# Designing a nanobody against a DUF721 domain-containing protein

The target, a DUF721 domain-containing protein from Gammaproteobacteria: MQDKTKGNPRNFKVGSNLSDLFEKAKEHNHLNALIKAEFSDQFKGLNLCFLGSQSATLLAKNSSIAFRAEKQKKQLLSLIKKIDGLTNIKSISIKVDKKN

The starting nanobody, numbered sequentially rather than by an antibody scheme: QVQLQESGGGLVQAGGSLRLSCAASGRTVSDLVLGWFRQAPGTEREFVAAIDGSSLSTYYADSVKGRFTISIDKAKNTVYLQMNSLKPEDTAVYYCAAIELRDGYILGLYWGQGTQVTVSS

The predicted pose of the binder on its target:
């Protein structure tokens, strides 16, 4: 795990070891499910798409969802920090799913 | 919502060969990282092999290197696992798995239902 840098990278990469990508994907899927369970209806349409050491990126289904999420980043951050394994997250970024 | 359907499992003698198929739907295999895992009774599901559908880069568990080959047929939207020189310890349920990626982001992880492979001595 440490052959790329001295610390764990903050983004997923398809590198020399695809098995590590599957382990990260399992963790990602689990954490996304926990995050979504904390969300109220007003945050429906947001999914975790990237997890760094202190940052999380959420993918919004469309621009309206992204705009509302940007206005409520403090609330989103507080909800995400309740989750075991995500208490160190200090910032959130919102991206729009361009297929919508 | 990638859906995965495995086929090709069965009973085979040690030293024999078997080809597993995993048909994907909902996304083209070029947008996926596809893999095979296996699970014998009383054990955890273990990684076998993977292929990046866009780059065709592959990776194998040490226990199967030189014996198993993973490949993709884009026209059929299907990933294969060719298993040669089979051993009784290869006996397991084999699962197809897929990671949907976009610009390096994970959009989802999907699993098939599994297909049984039994290698008899």
């Amino acid at each position: 795990m440490q052959d790329k840098t001295k610390g764990n990278p903050r983004n997923f990469k398809v590198g020399s070891n695809l098995s590590d990508l599957f382990e990260k994907a399992k963790e990602h899927n689990h954490l996304n499910a926990l995050i979504k369970a904390e969300f109220s209806d007003q945050f429906k349409g947001l999914n975790l798409c990237f997890l760094g050491s202190q940052s999380a990126t959420l993918l919004a289904k469309n621009s309206s969802i992204a705009f509302r999420a940007e206005k409520q980043k403090k609330q989103l951050l507080s909800l995400i920090k309740k989750i075991d394994g995500l208490t160190n997250i200090k910032s959130i970024s919102i991206k729009v799913d361009k297929k919508n | 919502q990638v859906q995965l359907q495995e086929s090709g499992g069965g009973l085979v003698q040690a030293g024999g060969s078997l080809r597993l198929s995993c048909a994907a739907s909902g996304r083209t295999v070029s947008d996926l990282v596809l893999g095979w895992f296996r699970q014998a009774p009383g054990t955890e599901r273990e990684f076998v092999a993977a292929i990046d559908g866009s780059s065709l880069s592959t990776y194998y568990a040490d226990s199967v290197k030189g014996r198993f080959t993973i490949s993709i047929d884009k026209a059929k939207n299907t990933v294969y696992l060719q298993m040669n020189s089979l051993k009784p310890e290869d006996t397991a349920v084999y699962y197809c798995a897929a990671i949907e990626l976009r610009d390096g982001y994970i959009l989802g992880l999907y699993w098939g239902q599994g297909t049984q492979v039994t290698v008899s001595s």

All structures and binding effects here, however believable, are computed rather than measured.

## CDR3 and the surrounding loops

Is a candidate with R to D at position 102 and I to S at position 106 an upgrade or a downgrade for binding? A large predicted downgrade from its parent, the starting nanobody. The parent's R102 forms a salt bridge with target D97, while I106 rests against target A25 and H28 and makes backbone hydrogen bonds to H28 and C49. The candidate cannot be placed reliably, but an acid facing an acid and the loss of a hydrophobic side chain could both hurt.

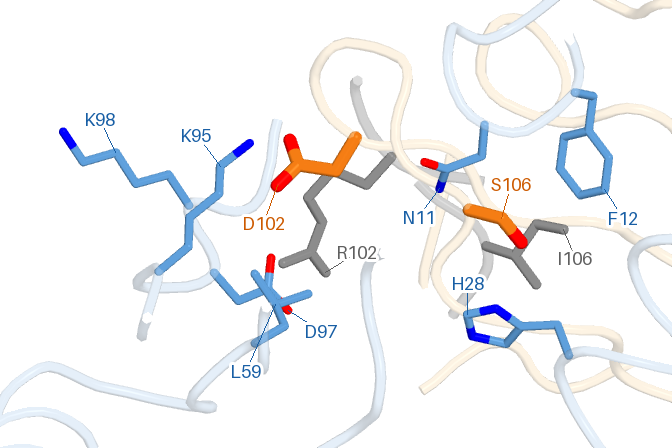
Binder positions 102 (R to D) and 106 (I to S) near target H28, K95 and D97, with old side chains gray, new ones orange and target residues blue. In every panel, a dashed line is a polar contact in that particular model; a bond that most other predictions lack is treated as absent in the text.

Is affinity likely to rise or fall with L to K at position 101, Y to V at position 105 and I to L at position 106? It is likely to fall steeply. In the parent, L101 only grazes target L21, whereas Y105 lies against target C49 and F50. No dependable complex emerges, though valine would presumably cover much less of that patch.

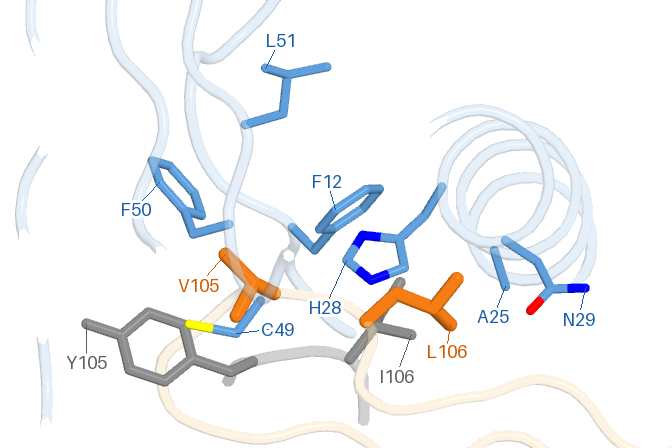
Y to V at position 105 and I to L at position 106, overlaid on the parent's pose near target H28, C49 and F50.

Does binding get better or worse with A to L at position 97 and Y to F at position 105? Much worse, most likely, and the candidate's placement is uncertain. The parent's small A97 already meets target F22, so leucine may crowd it. Phenylalanine keeps the ring at 105 but lacks the hydroxyl, and the two effects cannot be separated.

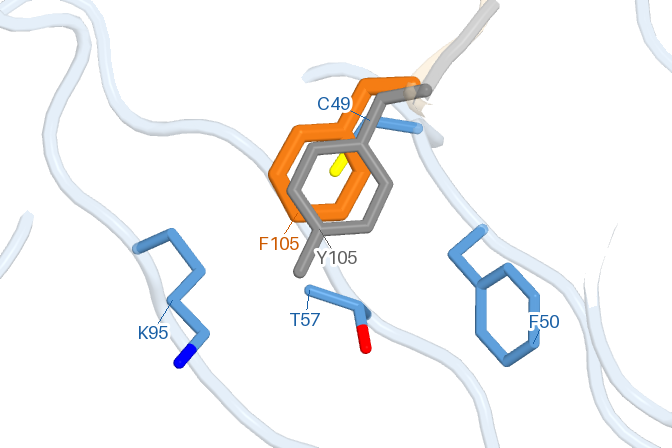
Y to F at position 105, overlaid on the parent's pose beside target C49, F50, T57 and K95.

Do A to G at position 50, S to E at position 57 and L to I at position 109 leave binding intact? No, they are predicted to impair it severely. The parent's A50 touches target L18 and F22, S57 brushes L18, and L109 spans the target helix at F22, A25, K26 and N29. With no trustworthy structure, poorer coverage of that helix is only a possible cause.

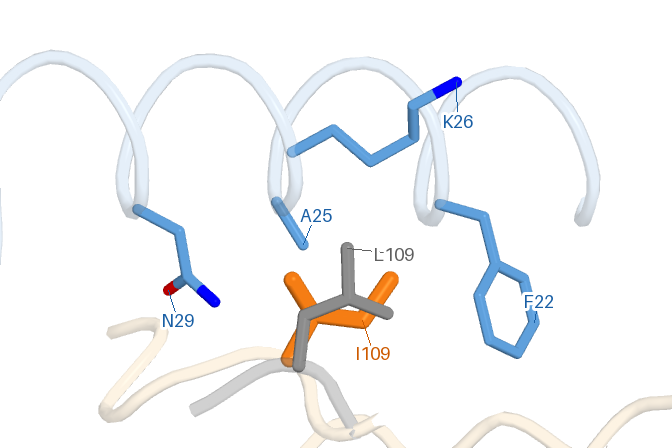
L to I at position 109, with target F22, A25, K26 and N29.

## The target helix and neighbouring strands

How about V to A at position 33 with L to Y at position 107: good idea or bad? Good idea: predicted affinity rises, and this candidate becomes the parent. Leucine at 107 scarcely reaches target L59, but tyrosine lies against L59, K95 and D97, and binder Y105 now meets target T57 too. That broader coverage may outweigh A33's fainter contact with target L21 and F22, along with the loss of binder I106's hydrogen bond to target H28 and binder F37's contact with target K26.

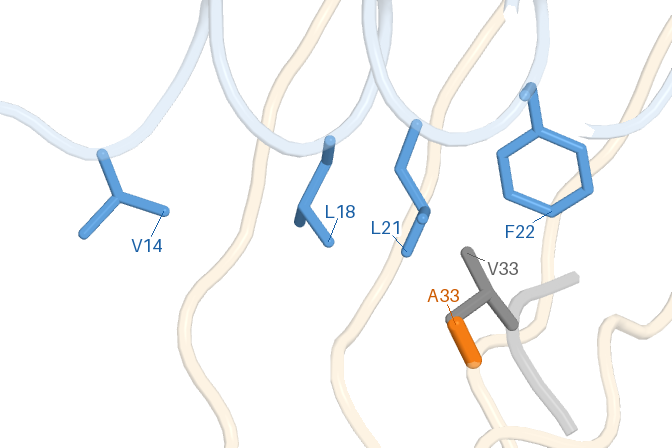
V to A at position 33, with target L18, L21 and F22.

Are S to G at position 57, A to Q at position 97 and I to E at position 99 an upgrade or a downgrade? A large downgrade in the prediction, with no reliable arrangement for the complex. The parent's S57 touches target V14, A97 meets F22, and I99 covers L21, F22 and A25. Burying a polar amide and a charge against this oily helix face is probably costly.

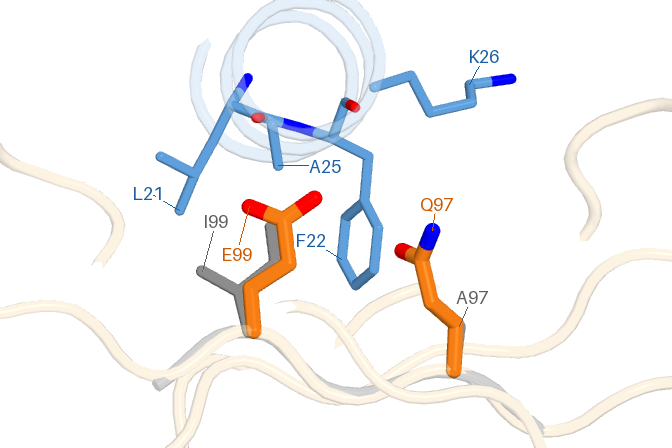
A to Q at position 97 and I to E at position 99, overlaid on the parent's pose near target L21, F22 and A25.

Should A to V at position 33, L to G at position 56 and G to N at position 104 gain or lose affinity? They are likely to gain it, and all three carry forward. The restored valine fits against target L18, L21 and F22, where alanine offers only glancing contact. Position 56 has no lasting partner either way, and 104 trades a faint touch on target F50 for faint ones on N11 and F12. Valine is thus the likeliest contributor, which also suggests that Y107 accounts for the earlier gain.

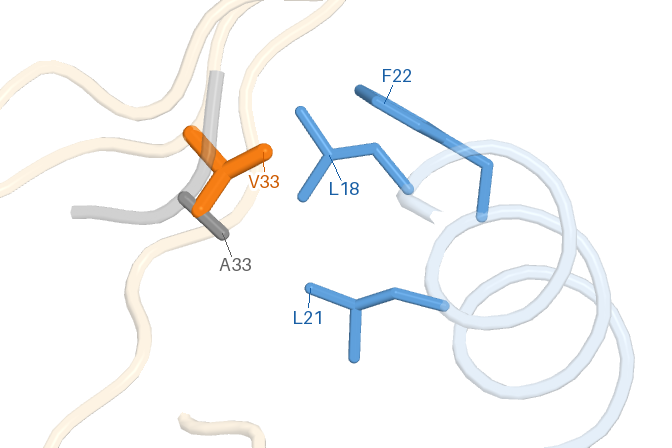
A to V at position 33, with target L18, L21 and F22.

## CDR3 along the target strands

Would binding get worse or better with Y to I at position 105 and I to W at position 106? Far worse, most likely. The parent's Y105 reaches target C49, F50, T57 and K95, but isoleucine keeps only C49 and K95. W106 retains the backbone bond to target C49 and reaches F12, while giving up K24. Binder Y107 also loses target K95, and binder R102 loses a hydrogen bond to the target's K98 backbone, suggesting that the loop sits less well overall.

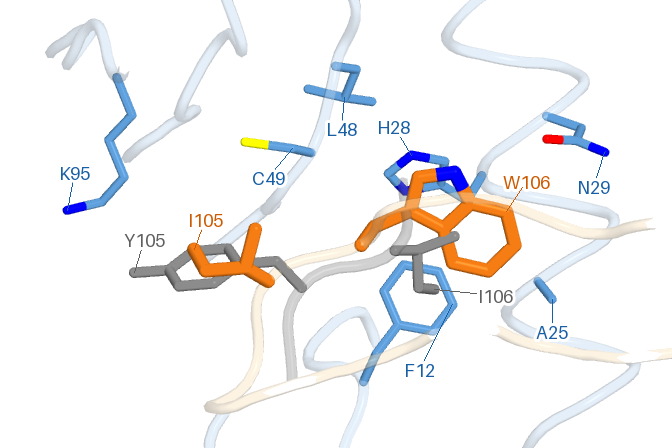
Y to I at position 105 and I to W at position 106, near target F12, H28, C49 and K95.

Does binding survive V to F at position 33 and Y to D at position 107? No, the prediction is a heavy loss, and the binder's position becomes unclear. Phenylalanine may be too bulky for valine's place beside target L18, L21 and F22. Aspartate removes the ring lying on target L59 and K95 and could repel target D97.

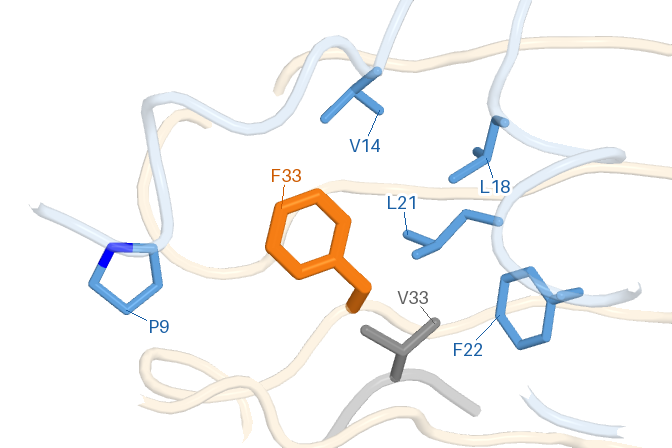
V to F at position 33, with target L18, L21 and F22.

Good idea or bad: Y to T at position 105 with Y to W at position 107? Bad idea, as predicted binding drops sharply. T105 keeps only target C49. W107 stays on target L59 but leaves K95 and D97 for G45, L46, N47 and K61, adding a backbone hydrogen bond to N47. Meanwhile binder I106 loses its backbone bond to target C49, so the new contacts seem to come at the cost of the loop's original seating.

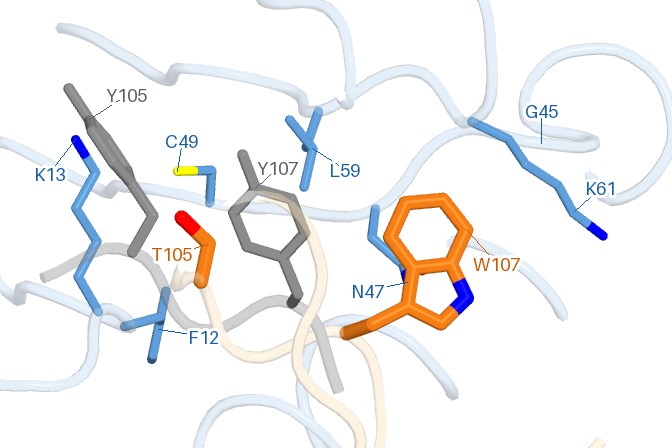
Y to T at position 105 and Y to W at position 107, near target N47, C49, L59 and K61.

Is the candidate with N to W at position 104 and Y to L at position 105 an upgrade or a downgrade? A large computed downgrade. W104 makes fuller contact with target F12 than asparagine does, and L105 keeps target C49, F50 and K95. However, 105 loses target T57 and binder Y107 loses target K95. These modest changes do not fully explain so large a drop.

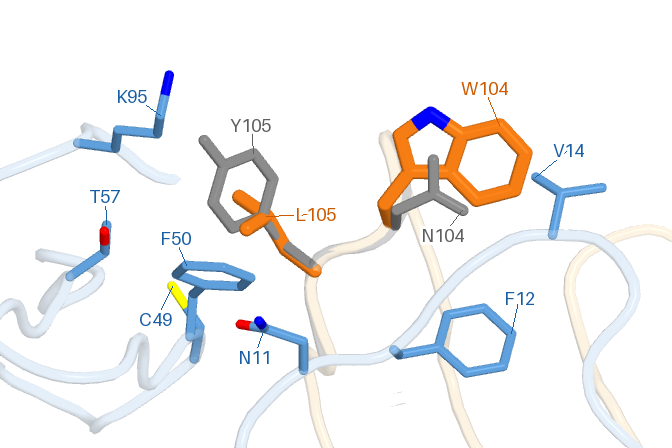
N to W at position 104 and Y to L at position 105, near target F12, C49, F50 and K95.

Is affinity likely to be gained or lost with A to F at position 97 and Y to D at position 105? Lost, in all likelihood, and by a wide margin. The model finds no convincing fit. A ring at 97 could collide with target F22, and a short, charged aspartate seems a poor substitute for tyrosine over target C49 and F50.

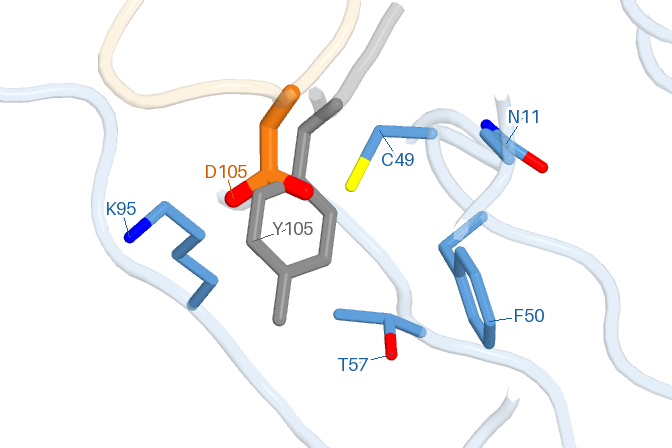
Y to D at position 105, overlaid on the parent's pose near target C49, F50, T57 and K95.

## CDR2 and the rest of the binding face

Does binding get worse or better with L to Y at position 34 and Y to E at position 59? Better, most likely, and this candidate is the new parent. Position 34 only skims target F22 before and after. The parent's Y59 leans on target N17, L18 and S19, whereas E59 hydrogen-bonds to the backbone of L18 and S19 and to the S19 side chain. Backbone NH groups at the start of a helix lack partners, so a carboxylate plausibly caps them. Binder R27 also gains a salt bridge with target D97, and neither replacement is tested alone.

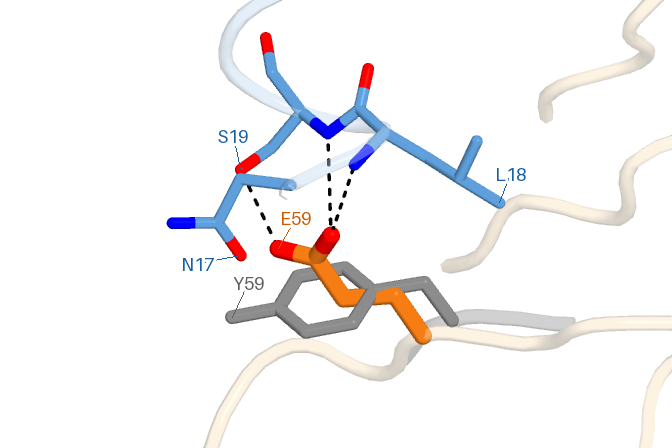
Y to E at position 59, with target N17, L18 and S19.

Do R to M at position 27, Y to Q at position 105 and L to I at position 109 leave binding intact? No, modelled binding suffers greatly. M27 cannot form the salt bridge with target D97, Q105 keeps only target F50, and I109 loses target F22 and K26 while retaining A25 and N29. Binder I106's backbone bond to target C49 disappears as well, so the damage is probably shared.

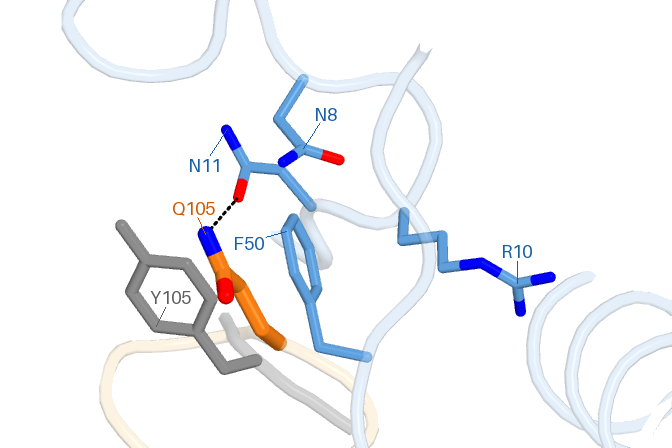
Y to Q at position 105, with the parent overlaid on the candidate's pose near target R10, N11 and F50.

What about V to L at position 33, A to M at position 50 and Y to L at position 107, good idea or bad? Bad idea, with a steep fall in expected affinity. L33 adds target L18 to its contacts and M50 adds target F22, but L107 only brushes target C49 and L59, abandoning K95 and D97. Binder R102 replaces R27 as the salt-bridge partner of target D97. Extra bulk on the helix apparently fails to make up for the missing tyrosine, and may itself fit poorly.

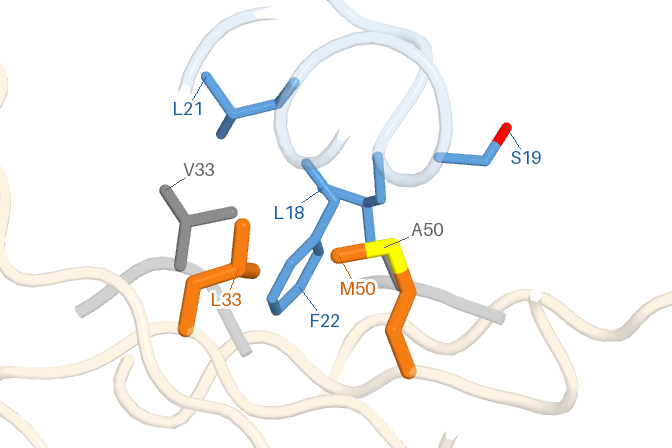
V to L at position 33 and A to M at position 50, near target L18, L21 and F22.

Are D to G at position 52 and Y to S at position 105 an upgrade or a downgrade? A large predicted downgrade. Glycine gives up most of D52's contact with target L18. Serine hardly reaches target C49 and F50 and misses T57 and K95. Binder I106 again loses its backbone bond to target C49, suggesting that the ring at 105 helps hold its neighbour in place.

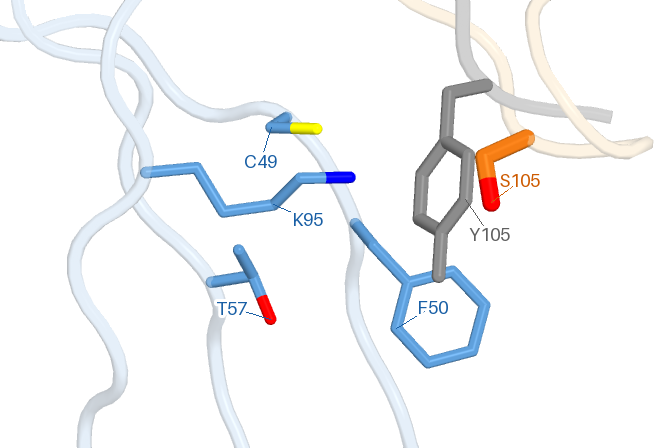
Y to S at position 105, with target C49, F50, T57 and K95.

Will D to G at position 52 with E to Q at position 59 gain or lose affinity? Likely neither: affinity probably holds, and the parent stays. G52 again only grazes target L18, which points to S105 as the main problem in the previous candidate. Q59 loses the bond to the target's S19 side chain but keeps those to the L18 and S19 backbone. Accepting these hydrogen bonds seems to matter more than carrying a charge.

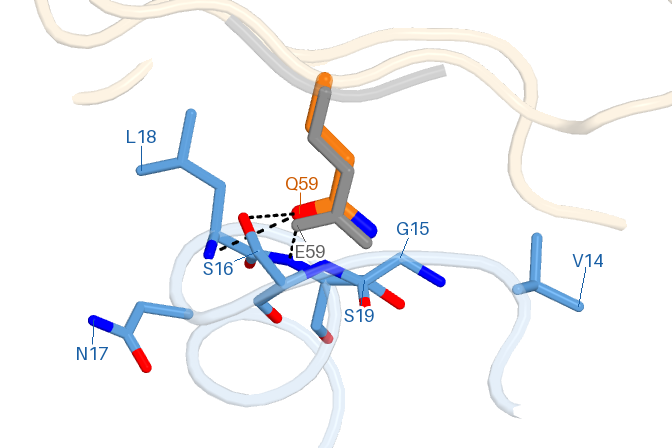
E to Q at position 59, with target N17, L18 and S19.

## CDR3 between helix and strands

Is binding better or worse with I to L at position 99 and Y to E at position 107? Much worse, most likely. L99 preserves isoleucine's contacts with target L21, F22 and A25, but E107 finds no stable partner where tyrosine covers target L59, K95 and D97. Binder R27 loses its salt bridge and binder Y105 loses target T57. The replacement at 107 is the stronger suspect.

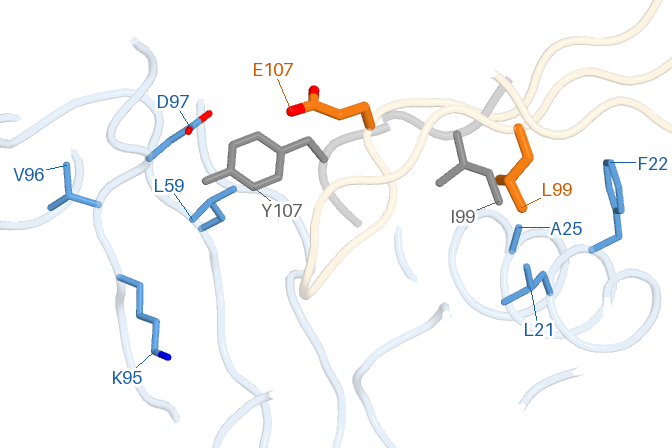
I to L at position 99 and Y to E at position 107, near target L21, F22, L59, K95 and D97.

Do G to I at position 35 and Y to K at position 105 leave binding intact? No, the predicted loss is large. I35 presses against target L18 and F22, where glycine only skims F22, and K105 keeps just target F50. The binder settles differently, with its V33 leaving target F22 and its F47 moving from target S19 to L18. New backbone bonds to target H28 apparently do not compensate.

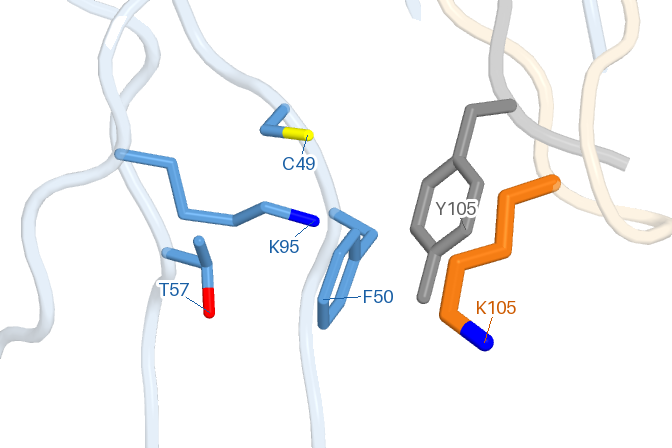
Y to K at position 105, with target C49, F50, T57 and K95.

## What this target wants from a binder

The best design differs from the start by Y34, G56, E59, N104 and Y107. It is predicted to bind far better, with a confidently modelled interface.

Its sequence: QVQLQESGGGLVQAGGSLRLSCAASGRTVSDLVYGWFRQAPGTEREFVAAIDGSSGSTEYADSVKGRFTISIDKAKNTVYLQMNSLKPEDTAVYYCAAIELRDNYIYGLYWGQGTQVTVSS

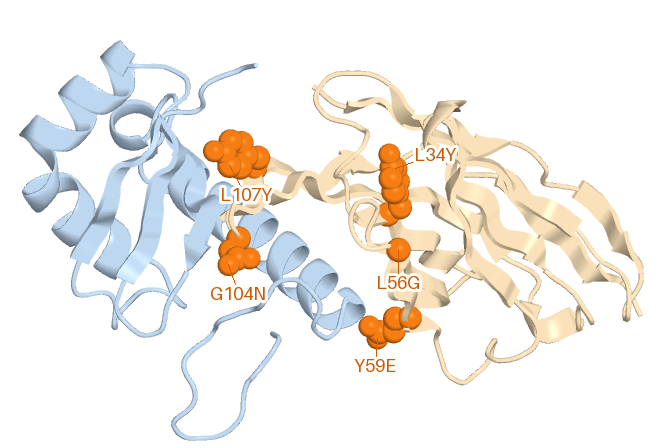
The final complex, with the target pale blue, the binder pale orange and side chains that differ from the start as orange spheres.

On the target helix around L18, L21, F22 and A25, the predictions favor closely fitting hydrophobic side chains: binder V33, I99 and L109, with small A50 and A97 and framework F37 alongside. At the start of that helix, they favor a hydrogen-bond acceptor at binder position 59, with glutamate and glutamine faring similarly.

On the target strands, they favor binder Y105 over C49, F50, T57 and K95, and binder Y107 over L59, K95 and neighbouring D97. Between the two tyrosines, I106 touches the helix while its backbone bonds to target C49. An arginine from the binder, R27 in the final design, pairs with target D97.

The predictions argue against giving up either tyrosine, adding bulk at binder positions 33, 35, 50 or 97, and burying charge against the helix's oily face. Every candidate combines replacements, so these preferences are inferred from recurring patterns and contacts rather than from isolated changes.